# Reading a Nanobody Interface on Arsenate Reductase

The target is arsenate reductase (ArsC) from Archaea, and the binder is a nanobody.

Target sequence: MKLYHNPRCSKSRQTLDLVNNESPEIVLYLKNPLSKQQIKDLITRLKDPISELIRWGDKEAPNKPEHIDSGVIIDILVENPKLMQRPILDNGKVAIICRPPEKSLDLF

Starting nanobody, numbered sequentially along the chain: QVQLQESGGGLVQPGGSLRLSCAASGSISSHSYFGWYRQAPGKQREPVAISGPRGKNYYAEPVKGRFTISRDNAQNKVYLQMNSLKPEDTAVYYCWLYLRRQGSYSWGQGTQVTVSS

Folding the sequences together gives this model.
């Protein structure tokens, strides 16, 4: 089980507190960015709409396209990992965006 | 907007039990997550127990094995059974629901629990 974590994000810290007893692997994706293949694999497990993987409200985000496929998501995140929505909890079969943090309970 | 009302608080001796109830004014079927937070005087609000629709319940470490969260979807109620109460459990207890449609929480008014000799 992996937690894609940003320690500066309050929802990411709240999620860590809820799942700490499951001893997740903490992935500091801003320090060690995901590869193109890792992003592809994450998208295949994501239960949420893939468009939600991008922080479209961030000042550095591109204008949101009318059509969003995995290729668009991958290109954005390879260029700027900061734009990935967080936290993400991933049990190896299913990944979810934990907004709200309590959504993490769905993977136990 | 769903309204929440807590009940069942009060004064109890150490080792005693209380059952808190939280009544919702409307259907809770659209609410996936609900639970209890508590706030002791001069402290920040902290989670106590959280229930999801398909997941495990969360319990804060100080209450594990002593508290049990449950729900009755037909009656739109959430419960917190509190056993083996300690003075450290003294706080105002708030129930809450996460409202999926609005992306926000709904909070009750709180019920006082006091554990003392």
């Amino acid at each position: 089980m992996k937690l894609y974590h940003n320690p500066r994000c309050s929802k990411s810290r709240q999620t860590l507190d809820l799942v700490n007893n499951e001893s997740p692997e903490i992935v500091l994706y801003l320090k060690n960015p995901l590869s193109k293949q890792q992003i592809k694999d994450l998208i295949t497990r994501l239960k949420d709409p893939i468009s939600e993987l991008i922080r479209w409200g961030d000042k550095e985000a591109p204008n949101k396209p009318e059509h969003i496929d995995s290729g668009v998501i991958i290109d954005i995140l390879v260029e700027n990992p900061k734009l990935m929505q967080r936290p993400i909890l991933d049990n190896g079969k299913v990944a979810i965006i934990c907004r709200p943090p309590e959504k993490s309970l769905d993977l136990f | 907007q769903v309204q929440l009302q807590e009940s069942g608080g009060g004064l109890v001796q150490p080792g005693g039990s209380l059952r808190l109830s939280c009544a919702a004014s409307g259907s809770i079927s659209s609410h996936s997550y609900f639970g209890w937070y508590r706030q002791a005087p001069g402290k920040q609000r902290e989670p106590v127990a959280i229930s999801g629709p398909r997941g495990k319940n969360y319990y804060a470490e100080p209450v594990k094995g002593r508290f049990t969260i449950s729900r009755d979807n037909a009656q739109n109620k959430v419960y917190l059974q509190m056993n083996s109460l300690k003075p450290e459990d003294t706080a105002v207890y708030y129930c809450w629901l996460y409202l999926r449609r609005q992306g926000s929480y709904s909070w009750g008014q709180g019920t006082q629990v006091t554990v003392s000799s």

The structures, and every effect on binding described here, are computed by a structure prediction model scoring the interface; nothing was measured.

## Would isoleucine 50 to valine, lysine 56 to arginine and glycine 103 to arginine disrupt binding to the target?

No, binding is predicted to improve, and this candidate becomes the best design so far. In CDR2, Val50 keeps the packing of Ile50 against the target's Glu102 and Leu105. Lys56 only packs against the target's Phe108; Arg56 does that too, and its side chain also hydrogen-bonds to the Phe108 backbone. That extra polar contact may help, though the three substitutions are not separated. In CDR3, neither Gly103 nor Arg103 holds a steady contact.

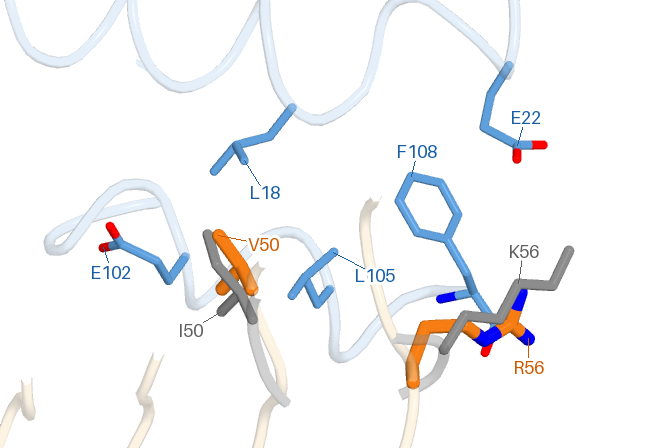
Isoleucine 50 to valine and lysine 56 to arginine near target Leu18, Glu22, Glu102, Leu105 and Phe108, with old side chains gray, new ones orange and target residues blue. Each close-up shows one of several predicted models, with close polar atoms joined by dashes; the discussion ignores those that don't recur across predictions.

## What is the expected affinity change for the tyrosine 33 to arginine, arginine 54 to glycine, tyrosine 105 to phenylalanine variant?

A large decrease, so the best design so far stands. Tyr33, in CDR1, packs on the target's Pro100, Glu102 and Lys103 and hydrogen-bonds to Asp106. Tyr105, in CDR3, packs on and hydrogen-bonds to Glu102. Arg54, in CDR2, sits near the target's Lys47, a like charge. With all three replaced, the model no longer places the binder with confidence. One likely factor is that phenylalanine has no hydroxyl with which to keep the bond to Glu102.

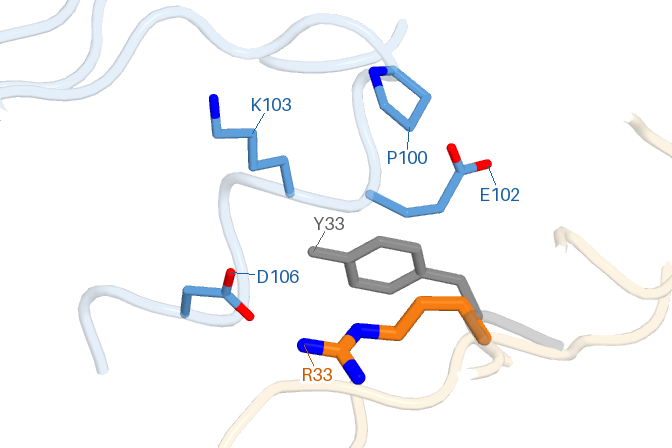
Tyrosine 33 to arginine, laid onto the earlier design's pose, near target Pro100, Glu102, Lys103 and Asp106.

## Is the tyrosine 59 to serine, tyrosine 98 to valine variant worse at binding than the best design so far?

Yes, it is predicted to be far worse, and it is not carried forward. Tyr98, in CDR3, packs on the target's Pro100, while Tyr59, in CDR2, has no steady contact. The candidate has no reliable predicted pose. Valine is smaller than tyrosine and has no ring, so it probably covers Pro100 less well, but the effect of serine 59 is not isolated.

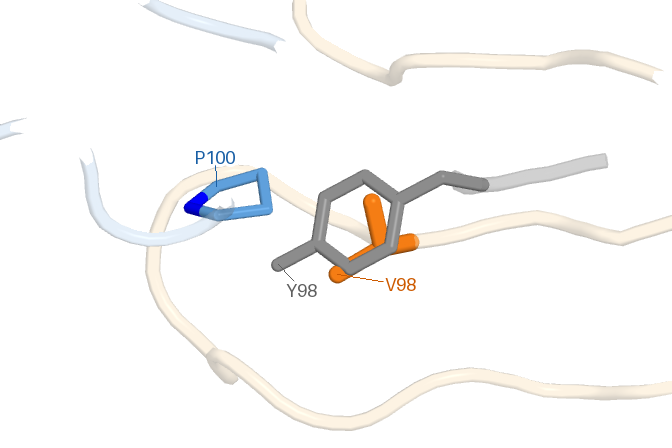
Tyrosine 98 to valine beside target Pro100.

## If we make tyrosine 98 to phenylalanine and tyrosine 105 to asparagine, do we lose affinity?

Yes, affinity is predicted to fall, and the best design so far is unchanged. Phe98 still packs on the target's Pro100. Asn105 loses both the packing and the hydrogen bond that Tyr105 makes with Glu102, perhaps because it is smaller and has no ring. New contacts appear elsewhere: Tyr37 hydrogen-bonds to Glu102, Pro47 packs on Leu18, and Arg100 forms a salt bridge with Asp106. Tyr33 loses its packing on Pro100. The gains do not make up the difference.

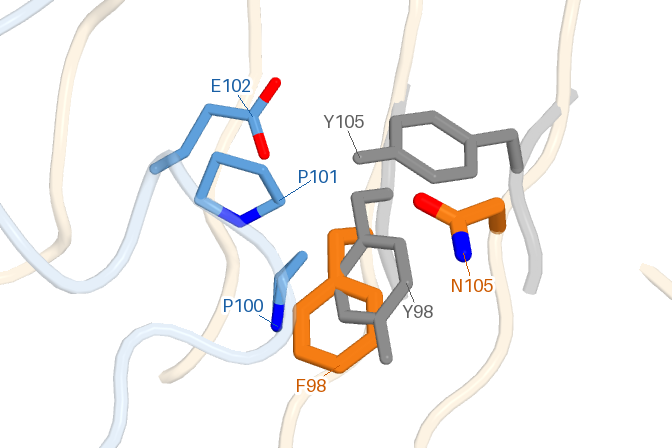
Tyrosine 105 to asparagine and tyrosine 98 to phenylalanine near target Pro100, Pro101 and Glu102.

## Would tyrosine 33 to tryptophan, arginine 54 to lysine and tyrosine 58 to aspartate make the binder better?

Probably not; it looks far worse, and the best design so far remains. Tyr33 brings its packing and its bond to the target's Asp106, and Tyr58, in CDR2, packs on Leu18 and Leu105. Lysine 54 keeps the positive charge near Lys47. No dependable pose survives the combination. Aspartate, short and charged, is probably a poor partner for two leucines.

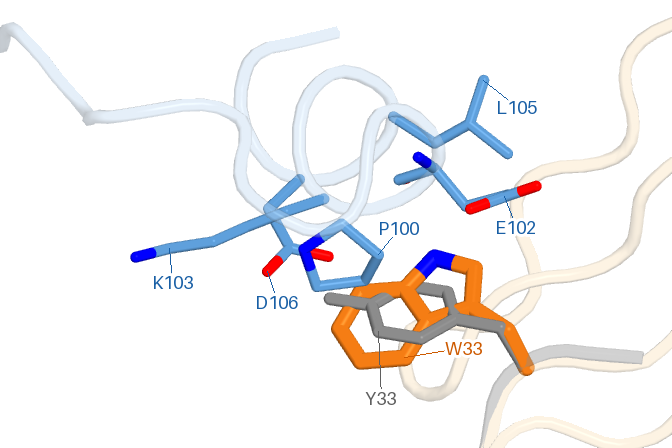
Tyrosine 33 to tryptophan, laid onto the earlier design's pose, near target Pro100, Glu102, Lys103, Leu105 and Asp106.

## Would tyrosine 33 to tryptophan, arginine 54 to tyrosine and arginine 56 to tryptophan disrupt binding to the target?

Yes, binding is predicted to be badly disrupted, and the candidate is dropped. Tyr33 and Arg56 both contribute contacts beforehand, Arg56 by packing on Phe108 and bonding to its backbone. Afterward the model cannot settle on a pose. Tryptophan 56 gives up arginine's positive charge and much of its polarity, which may matter, but the three substitutions cannot be told apart.

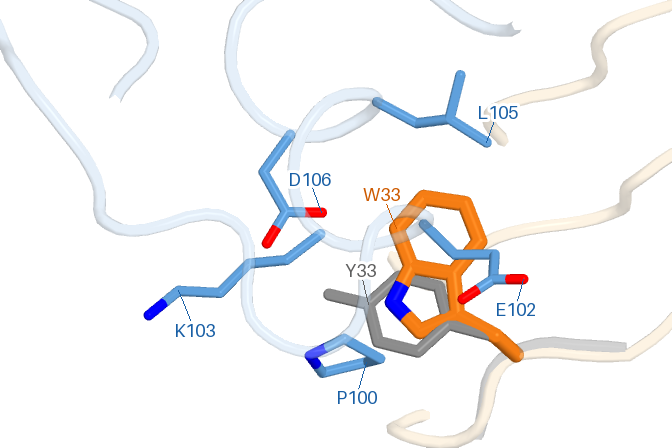
Tyrosine 33 to tryptophan, laid onto the earlier design's pose, near target Pro100, Glu102, Lys103, Leu105 and Asp106.

## What is the expected affinity change for the glycine 52 to aspartate, tyrosine 98 to arginine, tyrosine 105 to threonine variant?

A large decrease, leaving the best design so far in place. Gly52, in CDR2, only grazes the target's Leu105. Tyr98 packs on Pro100, and Tyr105 holds Glu102. The new combination yields no trustworthy pose. Arginine 98 replaces an aromatic ring with a charged chain, which probably suits Pro100 less well.

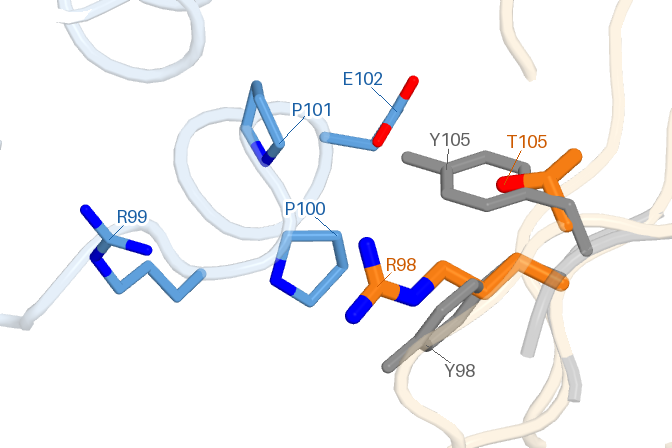
Tyrosine 98 to arginine and tyrosine 105 to threonine, laid onto the earlier design's pose, near target Arg99, Pro100, Pro101 and Glu102.

## Is the glycine 52 to leucine, tyrosine 98 to phenylalanine, tyrosine 105 to phenylalanine variant worse at binding than the best design so far?

Yes, it is predicted to be far worse, so nothing is carried forward. Phenylalanine 98 kept its packing on the target's Pro100 in an earlier candidate, yet here the pose is unreliable. Leucine 52 adds bulk beside Leu105 where glycine has no side chain, and that may be hard to accommodate. Phenylalanine 105 could equally be responsible.

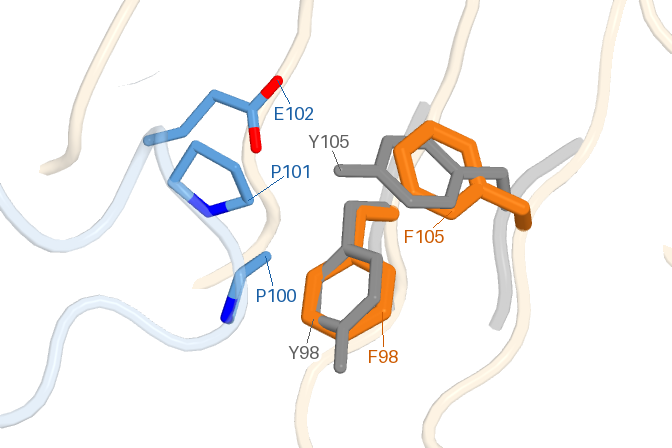
Tyrosine 105 to phenylalanine and tyrosine 98 to phenylalanine, laid onto the earlier design's pose, near target Pro100, Pro101 and Glu102.

## If we make tyrosine 58 to leucine, tyrosine 59 to tryptophan and tyrosine 98 to leucine, do we lose affinity?

Yes, a large loss is predicted, and the best design so far holds. Tyr58 packs on the target's Leu18 and Leu105, and Tyr98 on Pro100; Tyr59 has no steady contact. The model finds no convincing pose for the candidate. Leucine is greasy enough for these surfaces but lacks tyrosine's broad ring, a possible reason for the loss.

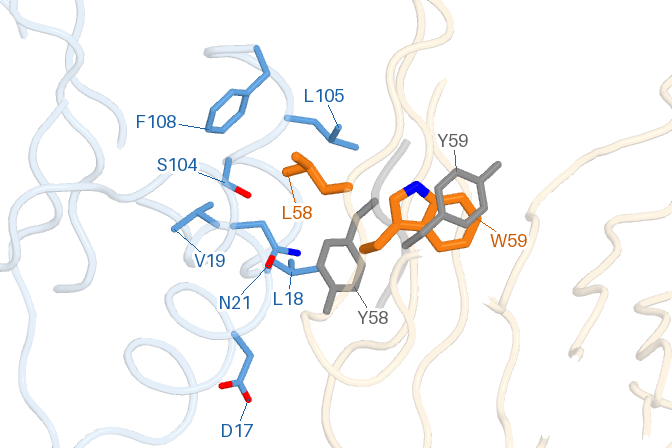
Tyrosine 58 to leucine and tyrosine 59 to tryptophan near target Asp17, Leu18, Val19, Asn21, Ser104, Leu105 and Phe108.

## Would arginine 56 to glycine and tryptophan 96 to methionine make the binder better?

Probably, yes; this candidate becomes the best design so far. Gly56 gives up the hydrogen bond to Phe108 and only grazes the target's Leu105 and Phe108. In CDR3, Met96 packs on Glu102 just as Trp96 does. Elsewhere, Tyr37 gains a hydrogen bond to Glu102, Pro47 packs on Leu18, and Arg54 packs on Asp106, while Tyr33 loses Pro100. These new contacts may outweigh the loss at position 56, but neither substitution can be credited alone.

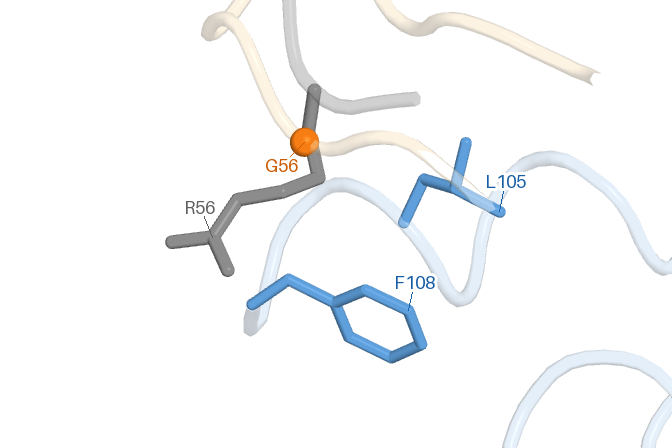
Arginine 56 to glycine near target Leu105 and Phe108.

## Would tyrosine 33 to tryptophan, arginine 54 to tyrosine and tyrosine 58 to isoleucine disrupt binding to the target?

Yes, severe disruption is predicted, and the best design so far stays. Tyr33 packs on the target's Glu102, Lys103 and Asp106 and hydrogen-bonds to Asp106, Arg54 also packs on Asp106, and Tyr58 packs on Leu18. The candidate has no dependable pose. Tyrosine 54 removes a positive charge beside an acidic residue, one plausible cost among three substitutions.

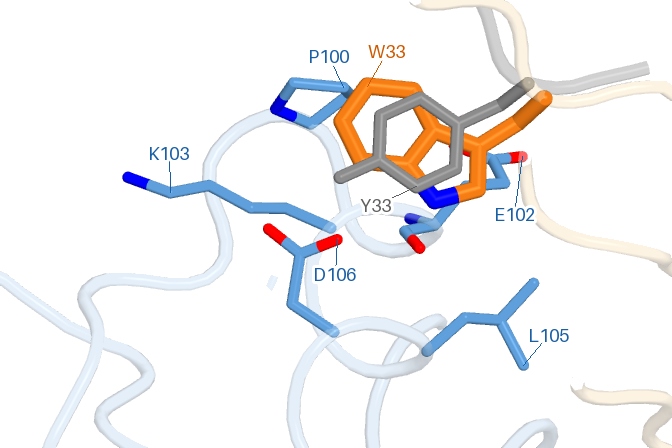
Tyrosine 33 to tryptophan near target Pro100, Glu102, Lys103, Leu105 and Asp106.

## What is the expected affinity change for the tyrosine 33 to glycine, tyrosine 98 to glutamate, tyrosine 105 to proline variant?

A large decrease, so the candidate is set aside. All three tyrosines touch the target beforehand: Tyr33 on Glu102, Lys103 and Asp106, Tyr98 on Pro100, and Tyr105 on Pro100 and Glu102. Their replacements leave no credible pose. Glycine has no side chain to reach the target with, which probably contributes.

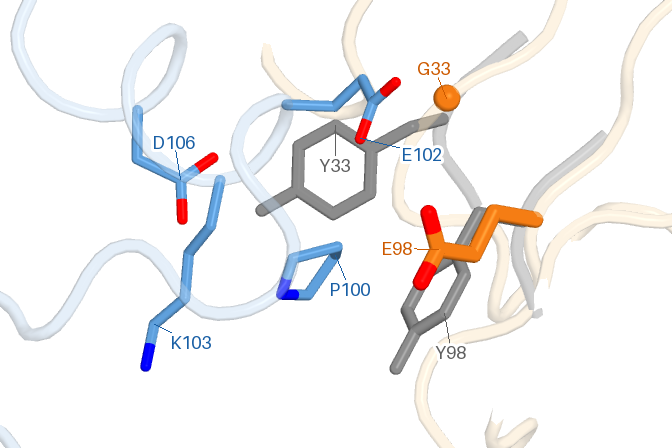
Tyrosine 33 to glycine and tyrosine 98 to glutamate, laid onto the earlier design's pose, near target Pro100, Glu102, Lys103 and Asp106.

## Is the glycine 56 to arginine, tyrosine 58 to lysine, tyrosine 105 to glutamate variant worse at binding than the best design so far?

No, it is predicted to be far better, and it becomes the best design so far. Arg56 regains its packing on Phe108 and the bond to that residue's backbone. Lys58 swaps Tyr58's packing on Leu18 for packing on Leu105 and Phe108, plus a salt bridge with the target's Glu22. Glu105 loses Tyr105's grip on Glu102 and merely skims Lys11 and Pro100.

The whole pose shifts. Tyr37 now packs on Glu102, Gln44 hydrogen-bonds to Arg13, and the backbone of Arg45 bonds to Gln14; Arg54 leaves Asp106. The attraction between Lys58 and Glu22 is a likely contributor, but the substitutions arrive together.

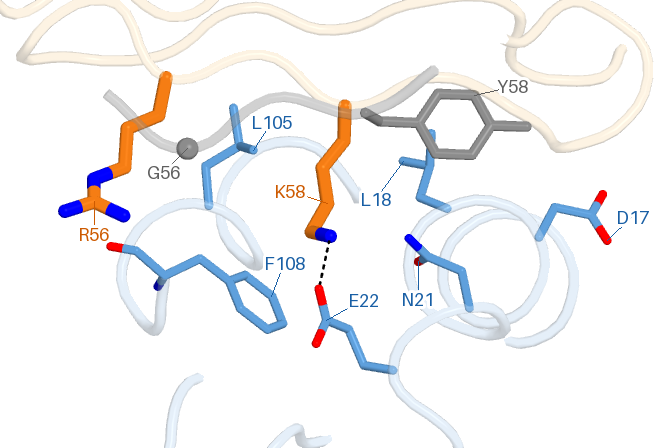
Tyrosine 58 to lysine and glycine 56 to arginine near target Asp17, Leu18, Asn21, Glu22, Leu105 and Phe108.

## If we make tyrosine 33 to asparagine, tyrosine 59 to glutamine and glutamate 105 to threonine, do we lose affinity?

Yes, a large loss is predicted, and the best design so far remains. Asn33 keeps a hydrogen bond to the target's Asp106 and adds one to the Glu102 backbone, but loses Tyr33's packing on Glu102 and Lys103. Gln59 loses a faint touch on Leu18, and Thr105 still grazes Pro100 but not Lys11. Elsewhere, Lys58 loses Phe108 and Met96 loses Pro100, while Arg103 gains a salt bridge with Asp48 but nears the like-charged Lys103. Asparagine's small size and missing ring may explain part of the drop.

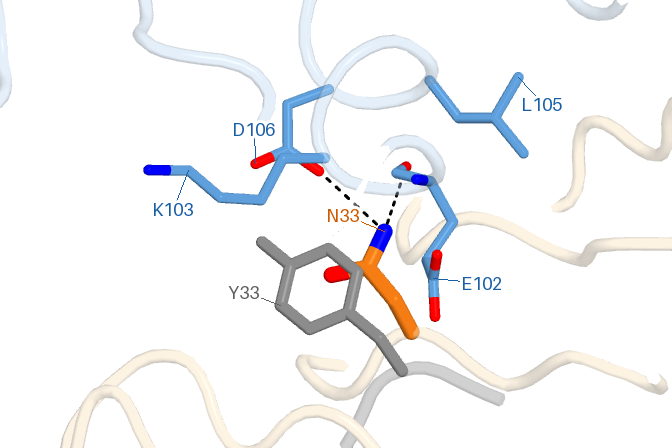
Tyrosine 33 to asparagine near target Glu102, Lys103, Leu105 and Asp106.

## Would asparagine 57 to threonine and arginine 101 to serine make the binder better?

Probably not; predicted binding looks about the same, and the best design so far is kept. Residue 57, in CDR2, grazes the target's Leu105 either way, and residue 101, in CDR3, has no steady contact before or after. With so little at stake in contacts, a flat result is unsurprising.

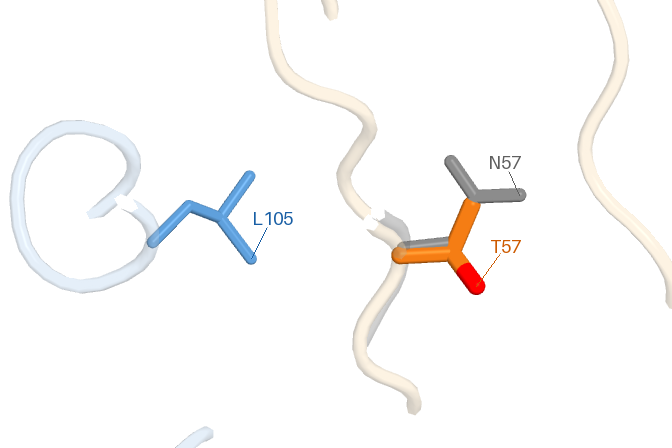
Asparagine 57 to threonine near target Leu105.

## Would asparagine 57 to threonine and arginine 100 to asparagine disrupt binding to the target?

No, predicted binding looks essentially undisturbed, and the best design so far stays. Thr57 again only grazes Leu105. Arg100, in CDR3, forms salt bridges with the target's Asp48 and Asp106 but also sits near Lys103; Asn100 has no steady contact. Attraction to the acids may be partly offset by repulsion from the lysine, so losing both costs little.

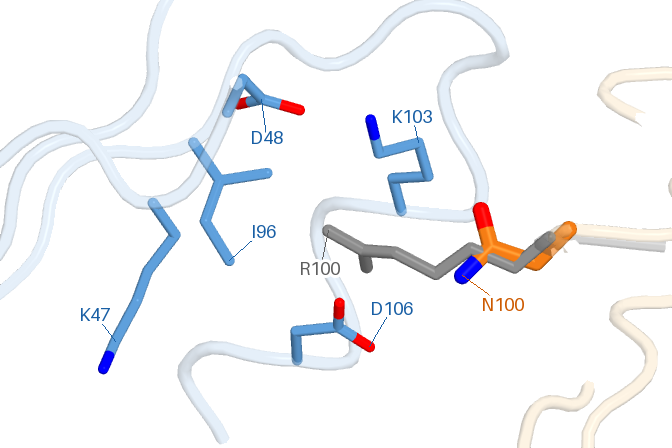
Arginine 100 to asparagine near target Lys47, Asp48, Ile96, Lys103 and Asp106.

## What is the expected affinity change for the tyrosine 33 to glutamine, arginine 54 to glutamate, tyrosine 98 to arginine variant?

A large decrease, so the best design so far is retained. Tyr33 still packs on the target's Glu102 and Lys103 and bonds to Asp106; Tyr98 packs on Pro100 and Lys103; Arg54 now has no steady contact. The candidate gives no reliable pose. Arginine 98 would put a positive charge where Tyr98 meets Lys103, a likely source of repulsion.

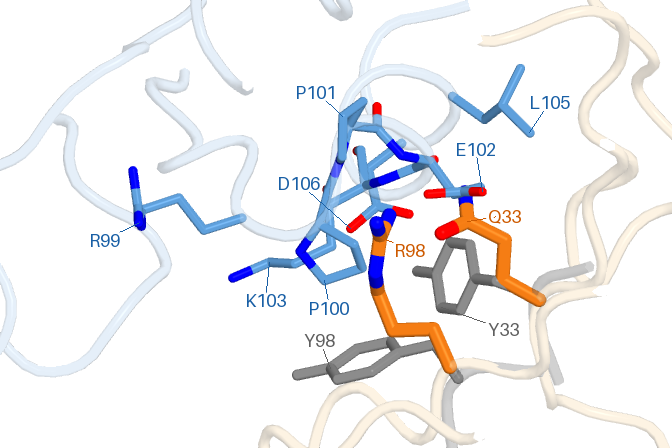
Tyrosine 33 to glutamine and tyrosine 98 to arginine, laid onto the earlier design's pose, near target Arg99, Pro100, Pro101, Glu102, Lys103, Leu105 and Asp106.

## Is the phenylalanine 34 to valine, serine 104 to glutamate variant worse at binding than the best design so far?

No, the two are predicted to be comparable, and the best design so far is not replaced. Residue 34, in CDR1, only grazes the target's Glu102 with either side chain, and residue 104, in CDR3, has no steady contact either way. Tyr33 gains packing on Leu105 while Met96 loses Pro100, small changes that may cancel out.

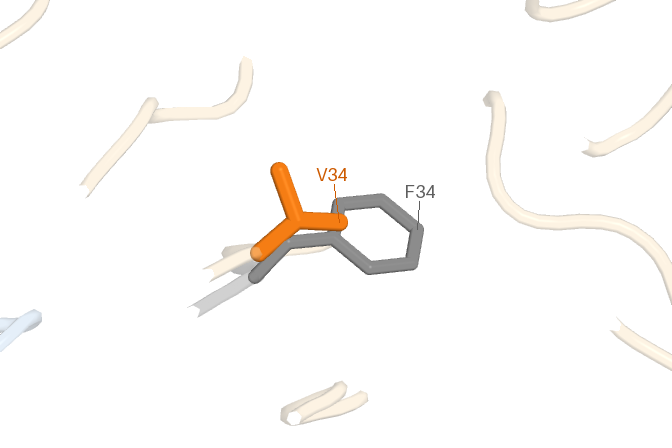
Phenylalanine 34 to valine, with no target residue close enough to be drawn.

## The final design

The overall best is the candidate that brought in Arg56, Lys58 and Glu105, on top of the earlier Val50, Met96 and Arg103. It is predicted to bind far better than the starting nanobody.

Final nanobody sequence: QVQLQESGGGLVQPGGSLRLSCAASGSISSHSYFGWYRQAPGKQREPVAVSGPRGRNKYAEPVKGRFTISRDNAQNKVYLQMNSLKPEDTAVYYCMLYLRRQRSESWGQGTQVTVSS

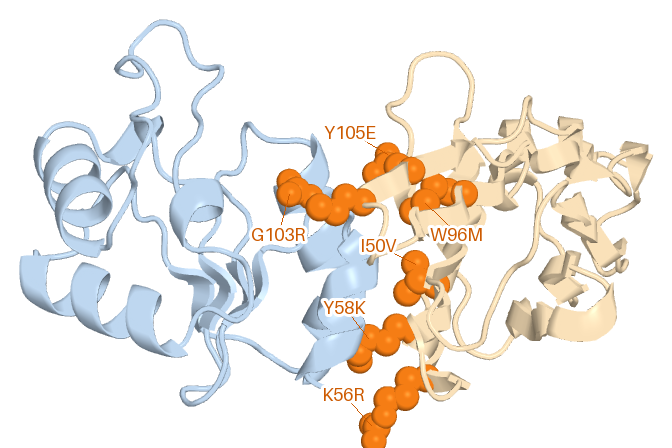
The whole final complex, with the target pale blue, the binder pale orange and the side chains that differ from the start as orange spheres.

## What this target wants from a binder

The predictions favor an aromatic, hydroxyl-bearing residue at position 33, packing on the target's Glu102 and Lys103 and bonding to Asp106. Every replacement tried there fares far worse, though always alongside other substitutions. Position 98 favors an aromatic ring against Pro100: phenylalanine keeps that packing, but no replacement there appears in an improved candidate. Avoid charged or small side chains at this position.

In CDR2, position 58 favors a long side chain that can pack near Leu105 and Phe108, and lysine adds a salt bridge with Glu22; avoid aspartate. Arginine 56 suits Phe108, but glycine also appears in an improved candidate, so its value is uncertain. Valine 50 and methionine 96 keep useful packing. Glutamate 105 belongs to the best combination, with its own share unknown.

Positions 34, 57, 101 and 104 look tolerant of the substitutions tried, and the salt bridges of Arg100 seem dispensable. Changes at 52, 54 and 59 appear only in losing combinations, so their individual effects remain open. The framework helps too, through Tyr37, Gln44, Arg45 and Pro47, so a good binder here should preserve the pose that lets them reach the target.